Mutating a minibinder against a dioxygenase beta subunit

Target, aromatic-ring-hydroxylating dioxygenase subunit beta from Pseudomonadota: MSVTAAIPQEVRNAVADLLAEYGMALDQDRLEDWASLFTDDCDYRVISRENEEQNLPNVMIWCDNRAMLLDRIESYRHVNEYNLHWDRHVIGLPRHFGQVDGLWHVEASYSAFQTDLEGATRLFSVGRYRMGLLMVSGIARIRSAVVVADTGLIPTLLATPL

Starting binder, 86 residues: SAERRQRIYAYHDAIVLLHGRLLRRIKGEGSTEELYEQLKRRAEGAPPDDPEKVAELVELVRRGSIESLARALEIAIELFTEAMNQ

The predicted pose of the binder on its target:
Amino acid sequence: MSVTAAIPQEVRNAVADLLAEYGMALDQDRLEDWASLFTDDCDYRVISRENEEQNLPNVMIWCDNRAMLLDRIESYRHVNEYNLHWDRHVIGLPRHFGQVDGLWHVEASYSAFQTDLEGATRLFSVGRYRMGLLMVSGIARIRSAVVVADTGLIPTLLATPL
Amino acid sequence: SAERRQRIYAYHDAIVLLHGRLLRRIKGEGSTEELYEQLKRRAEGAPPDDPEKVAELVELVRRGSIESLARALEIAIELFTEAMNQ
Repeated sequence: MSVTAAIPQEVRNAVADLLAEYGMALDQDRLEDWASLFTDDCDYRVISRENEEQNLPNVMIWCDNRAMLLDRIESYRHVNEYNLHWDRHVIGLPRHFGQVDGLWHVEASYSAFQTDLEGATRLFSVGRYRMGLLMVSGIARIRSAVVVADTGLIPTLLATPL
Repeated sequence: SAERRQRIYAYHDAIVLLHGRLLRRIKGEGSTEELYEQLKRRAEGAPPDDPEKVAELVELVRRGSIESLARALEIAIELFTEAMNQ
């Protein structure tokens, strides 16, 4: 019976635009533009698939407002000043789960790659986004995001935002 | 153990947030209020392996001076290192 049949085209278009900008901003090192996609009172978390499946409370990254996203960006830039690489996000088409309490719920798969200066490209992370979005004057803004990473390996704690 | 992994994640995330906040405060940006409230909630929600250091860290973040944030960052690094060595 899913009630997804009533997803307005404006919402579908705005979500597609949001996901495109999400990946492109990260990949182009426009991290402040990436942070601007979130509302001031956002909640951004990265969890492992294992923790999600077992309903465990562990969170690898937790920012419960945009200011904390900016903190993370600042730290990332200084820690990685000499760690030169290029990122690439490939984000799948969103699945729409309707609107609850004013938030449009979507999910999308992602694959993130890193390429070093010698041209070697590696898969860095795969998983999915779970997002709750607000529509603000025709533009989708992220009120909540959970990045469910398929691996719990921690070598990426100093890496780019996912 | 699951508790050890949770502490490692929490301490590392705190290091990143404190480091970023310190750098931004040196530039004259940001406030400490949002960070203090989250760190306080984390401390209340998980049994710390060193409650005195965690309490000191949270209090330093509440004070919010550059010197206090730098000391809080040092404490977070100590906590992380200790958890990694368990």

The site on the target consists of a strand (M60 to C63), a helical stretch (A67 to V79) and loops that include N58, D64, N65, G152 and L157. Binder helix 1 runs across the strand and along the helical stretch, while binder helix 2 sits by target W62, D64, N65 and M68. All structures and binding outcomes here are computed predictions, not assay measurements. Each step mutates the current lead, which at first is the starting binder.

Step 1. The L17→A variant gives predicted affinity at parity with the starting binder, which stays the lead. On binder helix 1, L17 rests against target M68, whereas alanine only grazes M68 and D71. Binder L35 also loses touch with M68, and binder Q38 and R42 each give up a hydrogen bond. These losses have little computed effect, so the leucine appears dispensable.

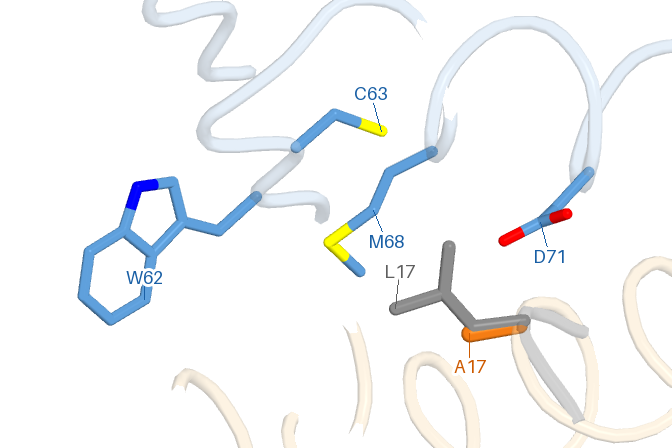
L17→A beside target W62, M68 and D71, with the old side chain in gray, the new one in orange and target residues in blue. Throughout, dashed lines are the polar contacts of just the one model drawn; only those that persist from model to model count as bonds in the text.

Step 2. After Q38→H, predicted affinity improves, and the variant becomes the current lead. On helix 2, both residues lie against target W62, D64 and M68 and hydrogen-bond to D64 and the W62 backbone. Binder R42 moves its backbone hydrogen bond from target W62 to V59, and binder L35 eases off M68. The contacts do not clearly explain the gain, though the more rigid imidazole may hold the same bonds with less loss of freedom.

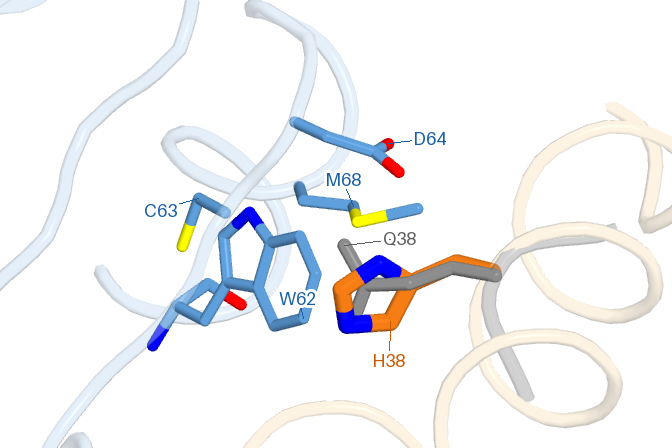
Q38→H with target W62, C63, D64 and M68.

Step 3. H38→R, computed against the current lead, is negative for binding, so H38 stays. Arginine still contacts target W62, D64 and M68 but makes neither of the histidine's hydrogen bonds, and binder R42 lets go of V59. A positive charge near D64 might look attractive, yet no salt bridge forms. Arginine is probably too long to place its donors where glutamine and histidine do.

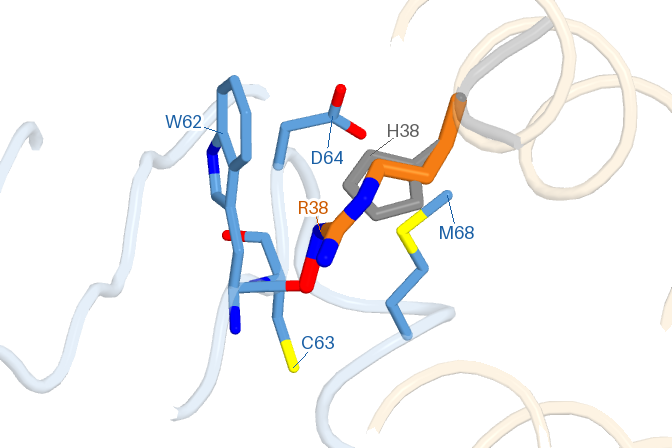
H38→R with target W62, C63, D64 and M68.

Step 4. With Q6→N introduced, modelled affinity holds steady, and the lead keeps Q6. Near the start of helix 1, glutamine leans on target N58. The shorter amide preserves that contact and adds a hydrogen bond to N58. A bond at the edge of the site may do little more than replace one to water.

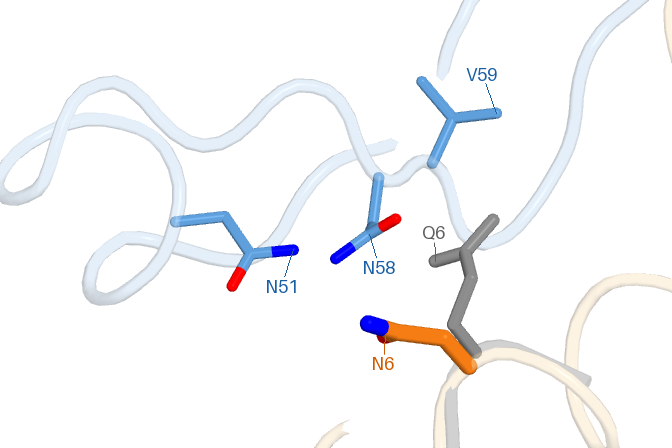
Q6→N near target N51, N58 and V59.

Step 5. The R21→Y variant is likely to bind far less avidly than the current lead and is dropped. R21, on helix 1, forms a salt bridge with target D71. Tyrosine still touches D71 but has no charge to pair with it. New contacts elsewhere, from binder Q6, E34 and A46 to target N51, N65 and P57 respectively, do not compensate, and the R42 bond to V59 disappears. The lost charge pair is the likeliest cause, perhaps compounded by a bulky ring beside the carboxylate.

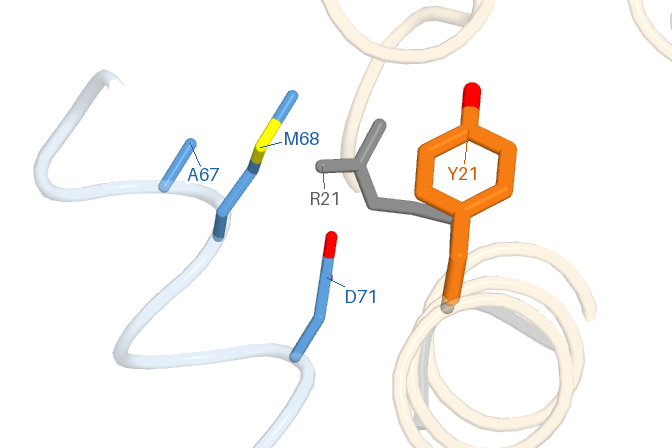
R21→Y with target A67, M68 and D71.

Step 6. For K27→R, the prediction is parity in affinity, and the lead is unchanged. At the far end of helix 1, either residue forms a salt bridge with target E74. Both offer a positive charge on a long, flexible arm, which presumably makes them interchangeable here.

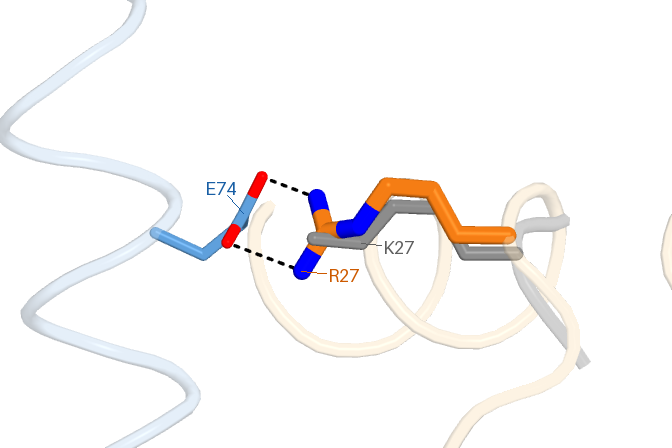
K27→R facing target E74.

Step 7. Predicted affinity after R41→H is essentially unchanged, so R41 remains. The helix 2 arginine pairs with target D64, while histidine gives up that salt bridge and settles against W62. Either the ring contact offsets the loss, or the bridge contributes little while binder H38 also engages D64.

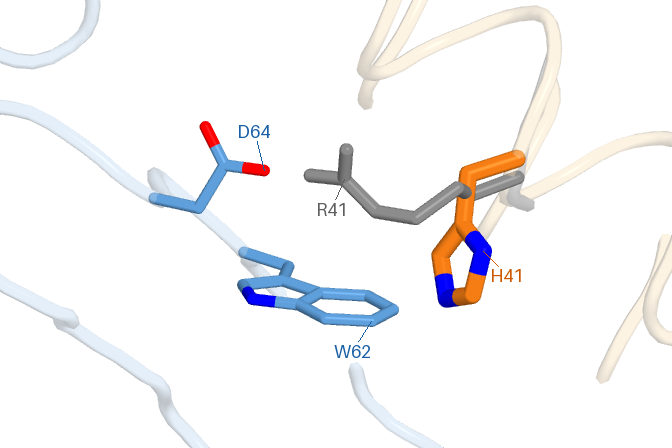
R41→H with target W62 and D64.

Step 8. Against the current lead, Y9→V computes as flat for binding and is not retained. The helix 1 tyrosine lies over target V59 and M60 and hydrogen-bonds to the G152 backbone. Valine keeps M60 and picks up I154, but loses V59 and the G152 bond; binder R42 also releases V59. A smaller nonpolar contact with M60 seems sufficient.

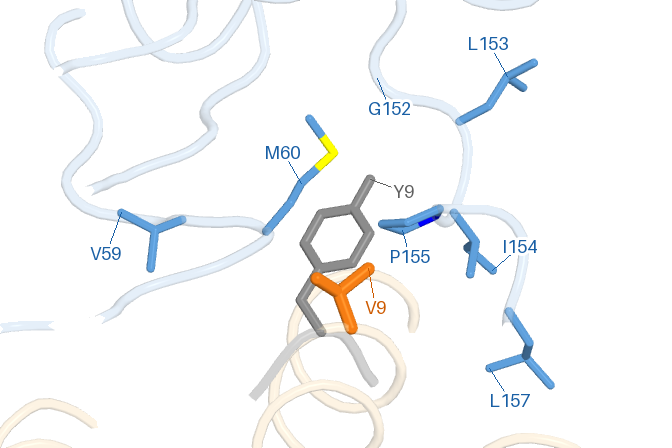
Y9→V among target V59, M60, G152, I154 and L157.

Step 9. With Q6→V in place, expected affinity stays level, and Q6 is again kept. Valine touches target N58 as glutamine does, but its side chain cannot form hydrogen bonds. Since glutamine, asparagine and valine fare alike, this position appears to care little about polarity.

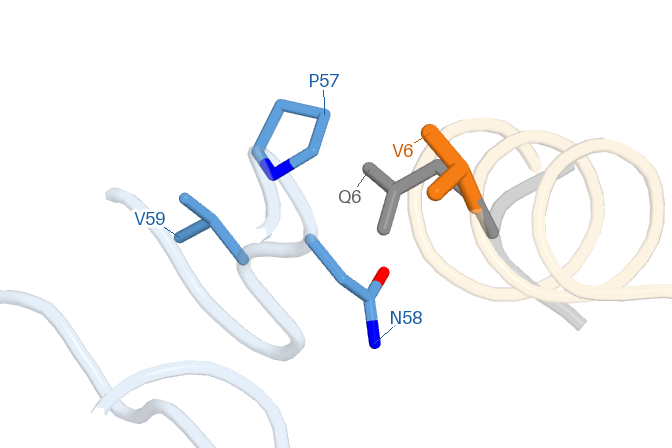
Q6→V near target P57, N58 and V59.

Step 10. The G20→K variant is predicted to bind much less avidly than the current lead and is set aside. G20 lies on helix 1, just brushing target D71, E74 and S75. The lysine variant yields no reliable bound arrangement, so its contacts cannot be read. One inference is that the helices approach too closely here to admit a long side chain, even one complementary to the nearby acids.

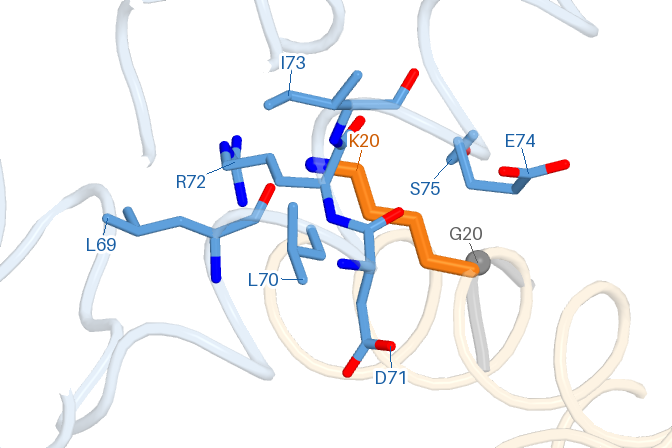
The G20→K variant laid onto the earlier design's pose, with the target stretch from L69 to S75.

Step 11. R24→N gives a loss in predicted affinity, so R24 stays. This helix 1 arginine forms a salt bridge with target D71, hydrogen-bonds to the A67 backbone and lies along L70 and E74. Asparagine manages a neutral hydrogen bond to D71 and keeps E74, but reaches neither A67 nor L70. Binder E34 gains a contact with N65, which is not enough. Both the charge and the reach of arginine probably matter.

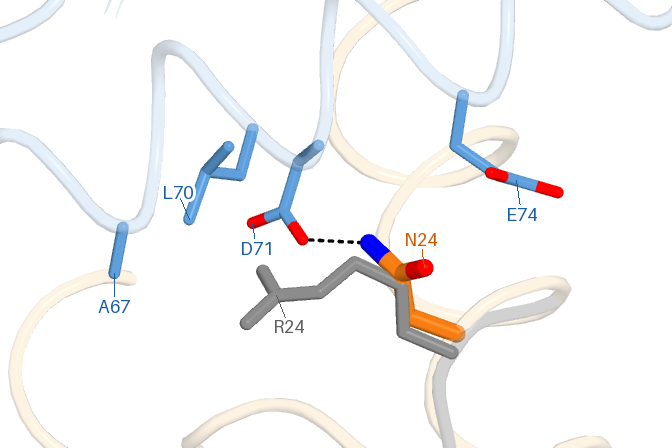
R24→N with target A67, L70, D71 and E74.

Step 12. After E34→D, computed affinity is greatly improved, and this variant, which also carries H38, becomes the current lead. In the previous lead, E34 on helix 2 only skims target N65, A67 and M68. Aspartate hydrogen-bonds to N65 and sits against M68. The charge is the same, so the benefit is probably geometric: one methylene fewer puts the carboxylate where N65 can meet it. The R42 bond to V59 is lost, evidently without preventing the gain.

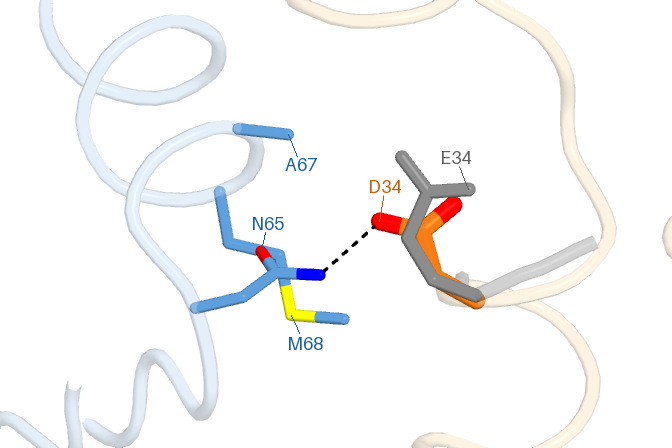
E34→D with target N65, A67 and M68.

Step 13. Computed against the new lead, L35→Q is strongly negative for binding and is discarded. L35, on helix 2, has only slight contact with target M68. Glutamine presses on M68 and hydrogen-bonds to D71, and binder Y9 and H12 gain contacts too, but binder D34 comes off M68. The added contacts do not account for the result. A polar amide may disturb D34, or the leucine may be needed to hold the binder's helices together.

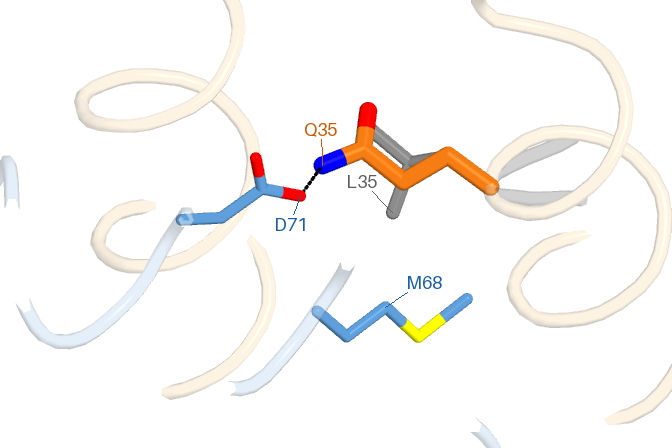
L35→Q with target M68 and D71.

Step 14. With Y9→F introduced, predicted affinity holds about steady, and Y9 stays. In this lead, tyrosine contacts target M60 and L157 and bonds to the G152 backbone. Phenylalanine lacks the hydroxyl and keeps only M60, while binder R42 regains its bond to V59. As with valine, the G152 bond looks optional, and M60 is the contact all three residues share.

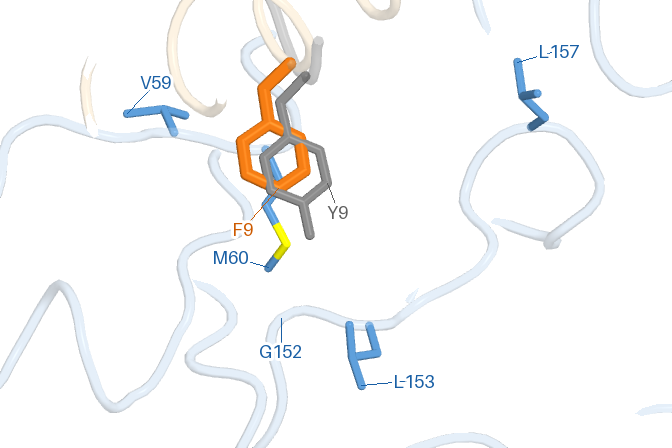
Y9→F among target V59, M60, G152 and L157.

Step 15. G20→K, now made on the lead carrying D34, is again likely to bind far less avidly and is rejected. Where glycine hardly meets target D71, E74 and S75, lysine contacts all three and forms a salt bridge with E74. However, binder D13 loses I61 and its bond to the W62 backbone, and binder H19 loses its bond to S75. New links from binder R5 to E50 and R42 to V59 do not make up for this. The lysine seems to lever helix 1 out of position.

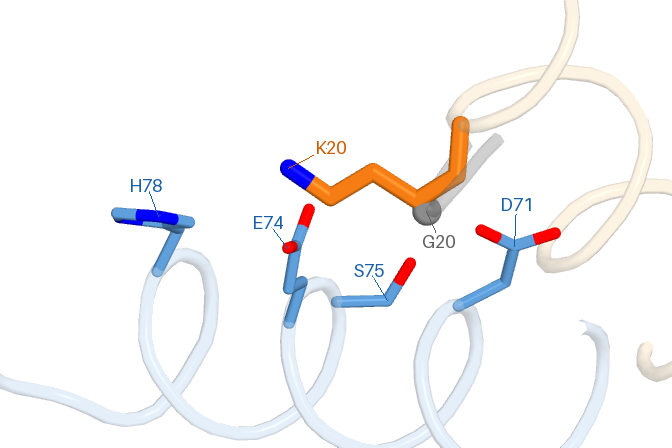
G20→K with target D71, E74, S75 and H78.

Step 16. The R42→I variant shows predicted parity in affinity, and the lead retains R42. Both side chains rest on target W62 from helix 2, suggesting that the arginine serves mainly as a nonpolar surface. Binder H38 loses its hydrogen bond to D64 with no clear penalty, so that bond alone may not be decisive.

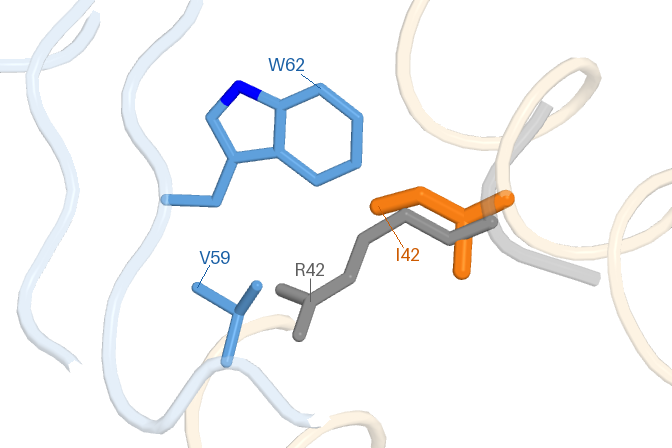
R42→I near target V59 and W62.

Step 17. Modelled affinity after D34→F is sharply reduced, so D34 stays. Phenylalanine covers target A67 and M68 but cannot hydrogen-bond to N65. Binder R24 also loses its bond to the A67 backbone, perhaps crowded by the ring, while binder R5 gains a salt bridge to E50. Taken with the glutamate comparison, this suggests a need for a short, well-placed hydrogen-bond acceptor.

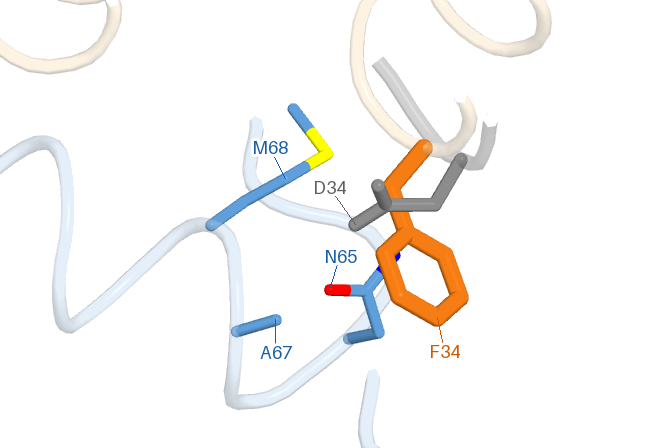
D34→F with target N65, A67 and M68.

Step 18. G20→T, computed against the current lead, is strongly negative for binding and is not kept. Threonine makes firmer contact than glycine with target D71 and E74, but binder V16 leaves R72 and binder H19 loses both its contact and its hydrogen bond with S75. Binder A2, Q6 and Y9 find new partners, consistent with a shifted helix. Since a small neutral residue is penalized as well as lysine, lack of room is the simplest explanation.

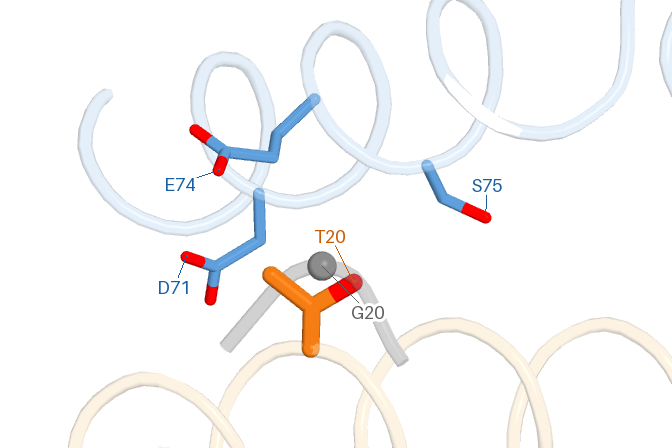
G20→T with target D71, E74 and S75.

The best design overall is the lead from step 12, carrying Q38→H + E34→D. It is predicted to bind far better than the starting binder, and its interface is modelled with confidence.

Final binder: SAERRQRIYAYHDAIVLLHGRLLRRIKGEGSTEDLYEHLKRRAEGAPPDDPEKVAELVELVRRGSIESLARALEIAIELFTEAMNQ

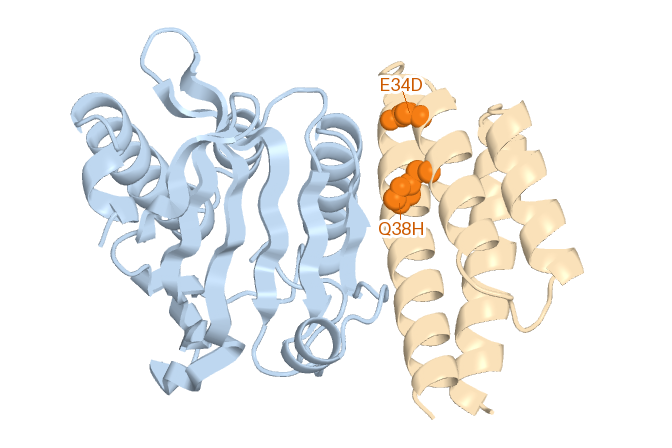
The whole final complex, with the target in pale blue, the binder in pale orange and the side chains that differ from the start as orange spheres.

The predictions favor a binder that lies close along the target helix and meets its acidic face with long, positive side chains. On binder helix 1, that means R21 and R24 pairing with target D71, lysine or arginine at 27 for E74, and glycine at 20 to leave room. Binder D13, which engages target R72 and the W62 backbone, and H19, against S75 and H78, also belong to the interface, though neither is tested by mutation.

On helix 2, the predictions favor compact polar residues: aspartate at 34 for target N65 and M68, and histidine at 38 for the W62 backbone and D64, with leucine retained at 35. Binder positions 6, 9, 17, 41 and 42 tolerate the substitutions tried. The changes to avoid, as modelled, are added bulk at 20, loss of arginine at 21 or 24, a longer or aromatic residue at 34, glutamine at 35 and arginine at 38, even where they offer new contacts.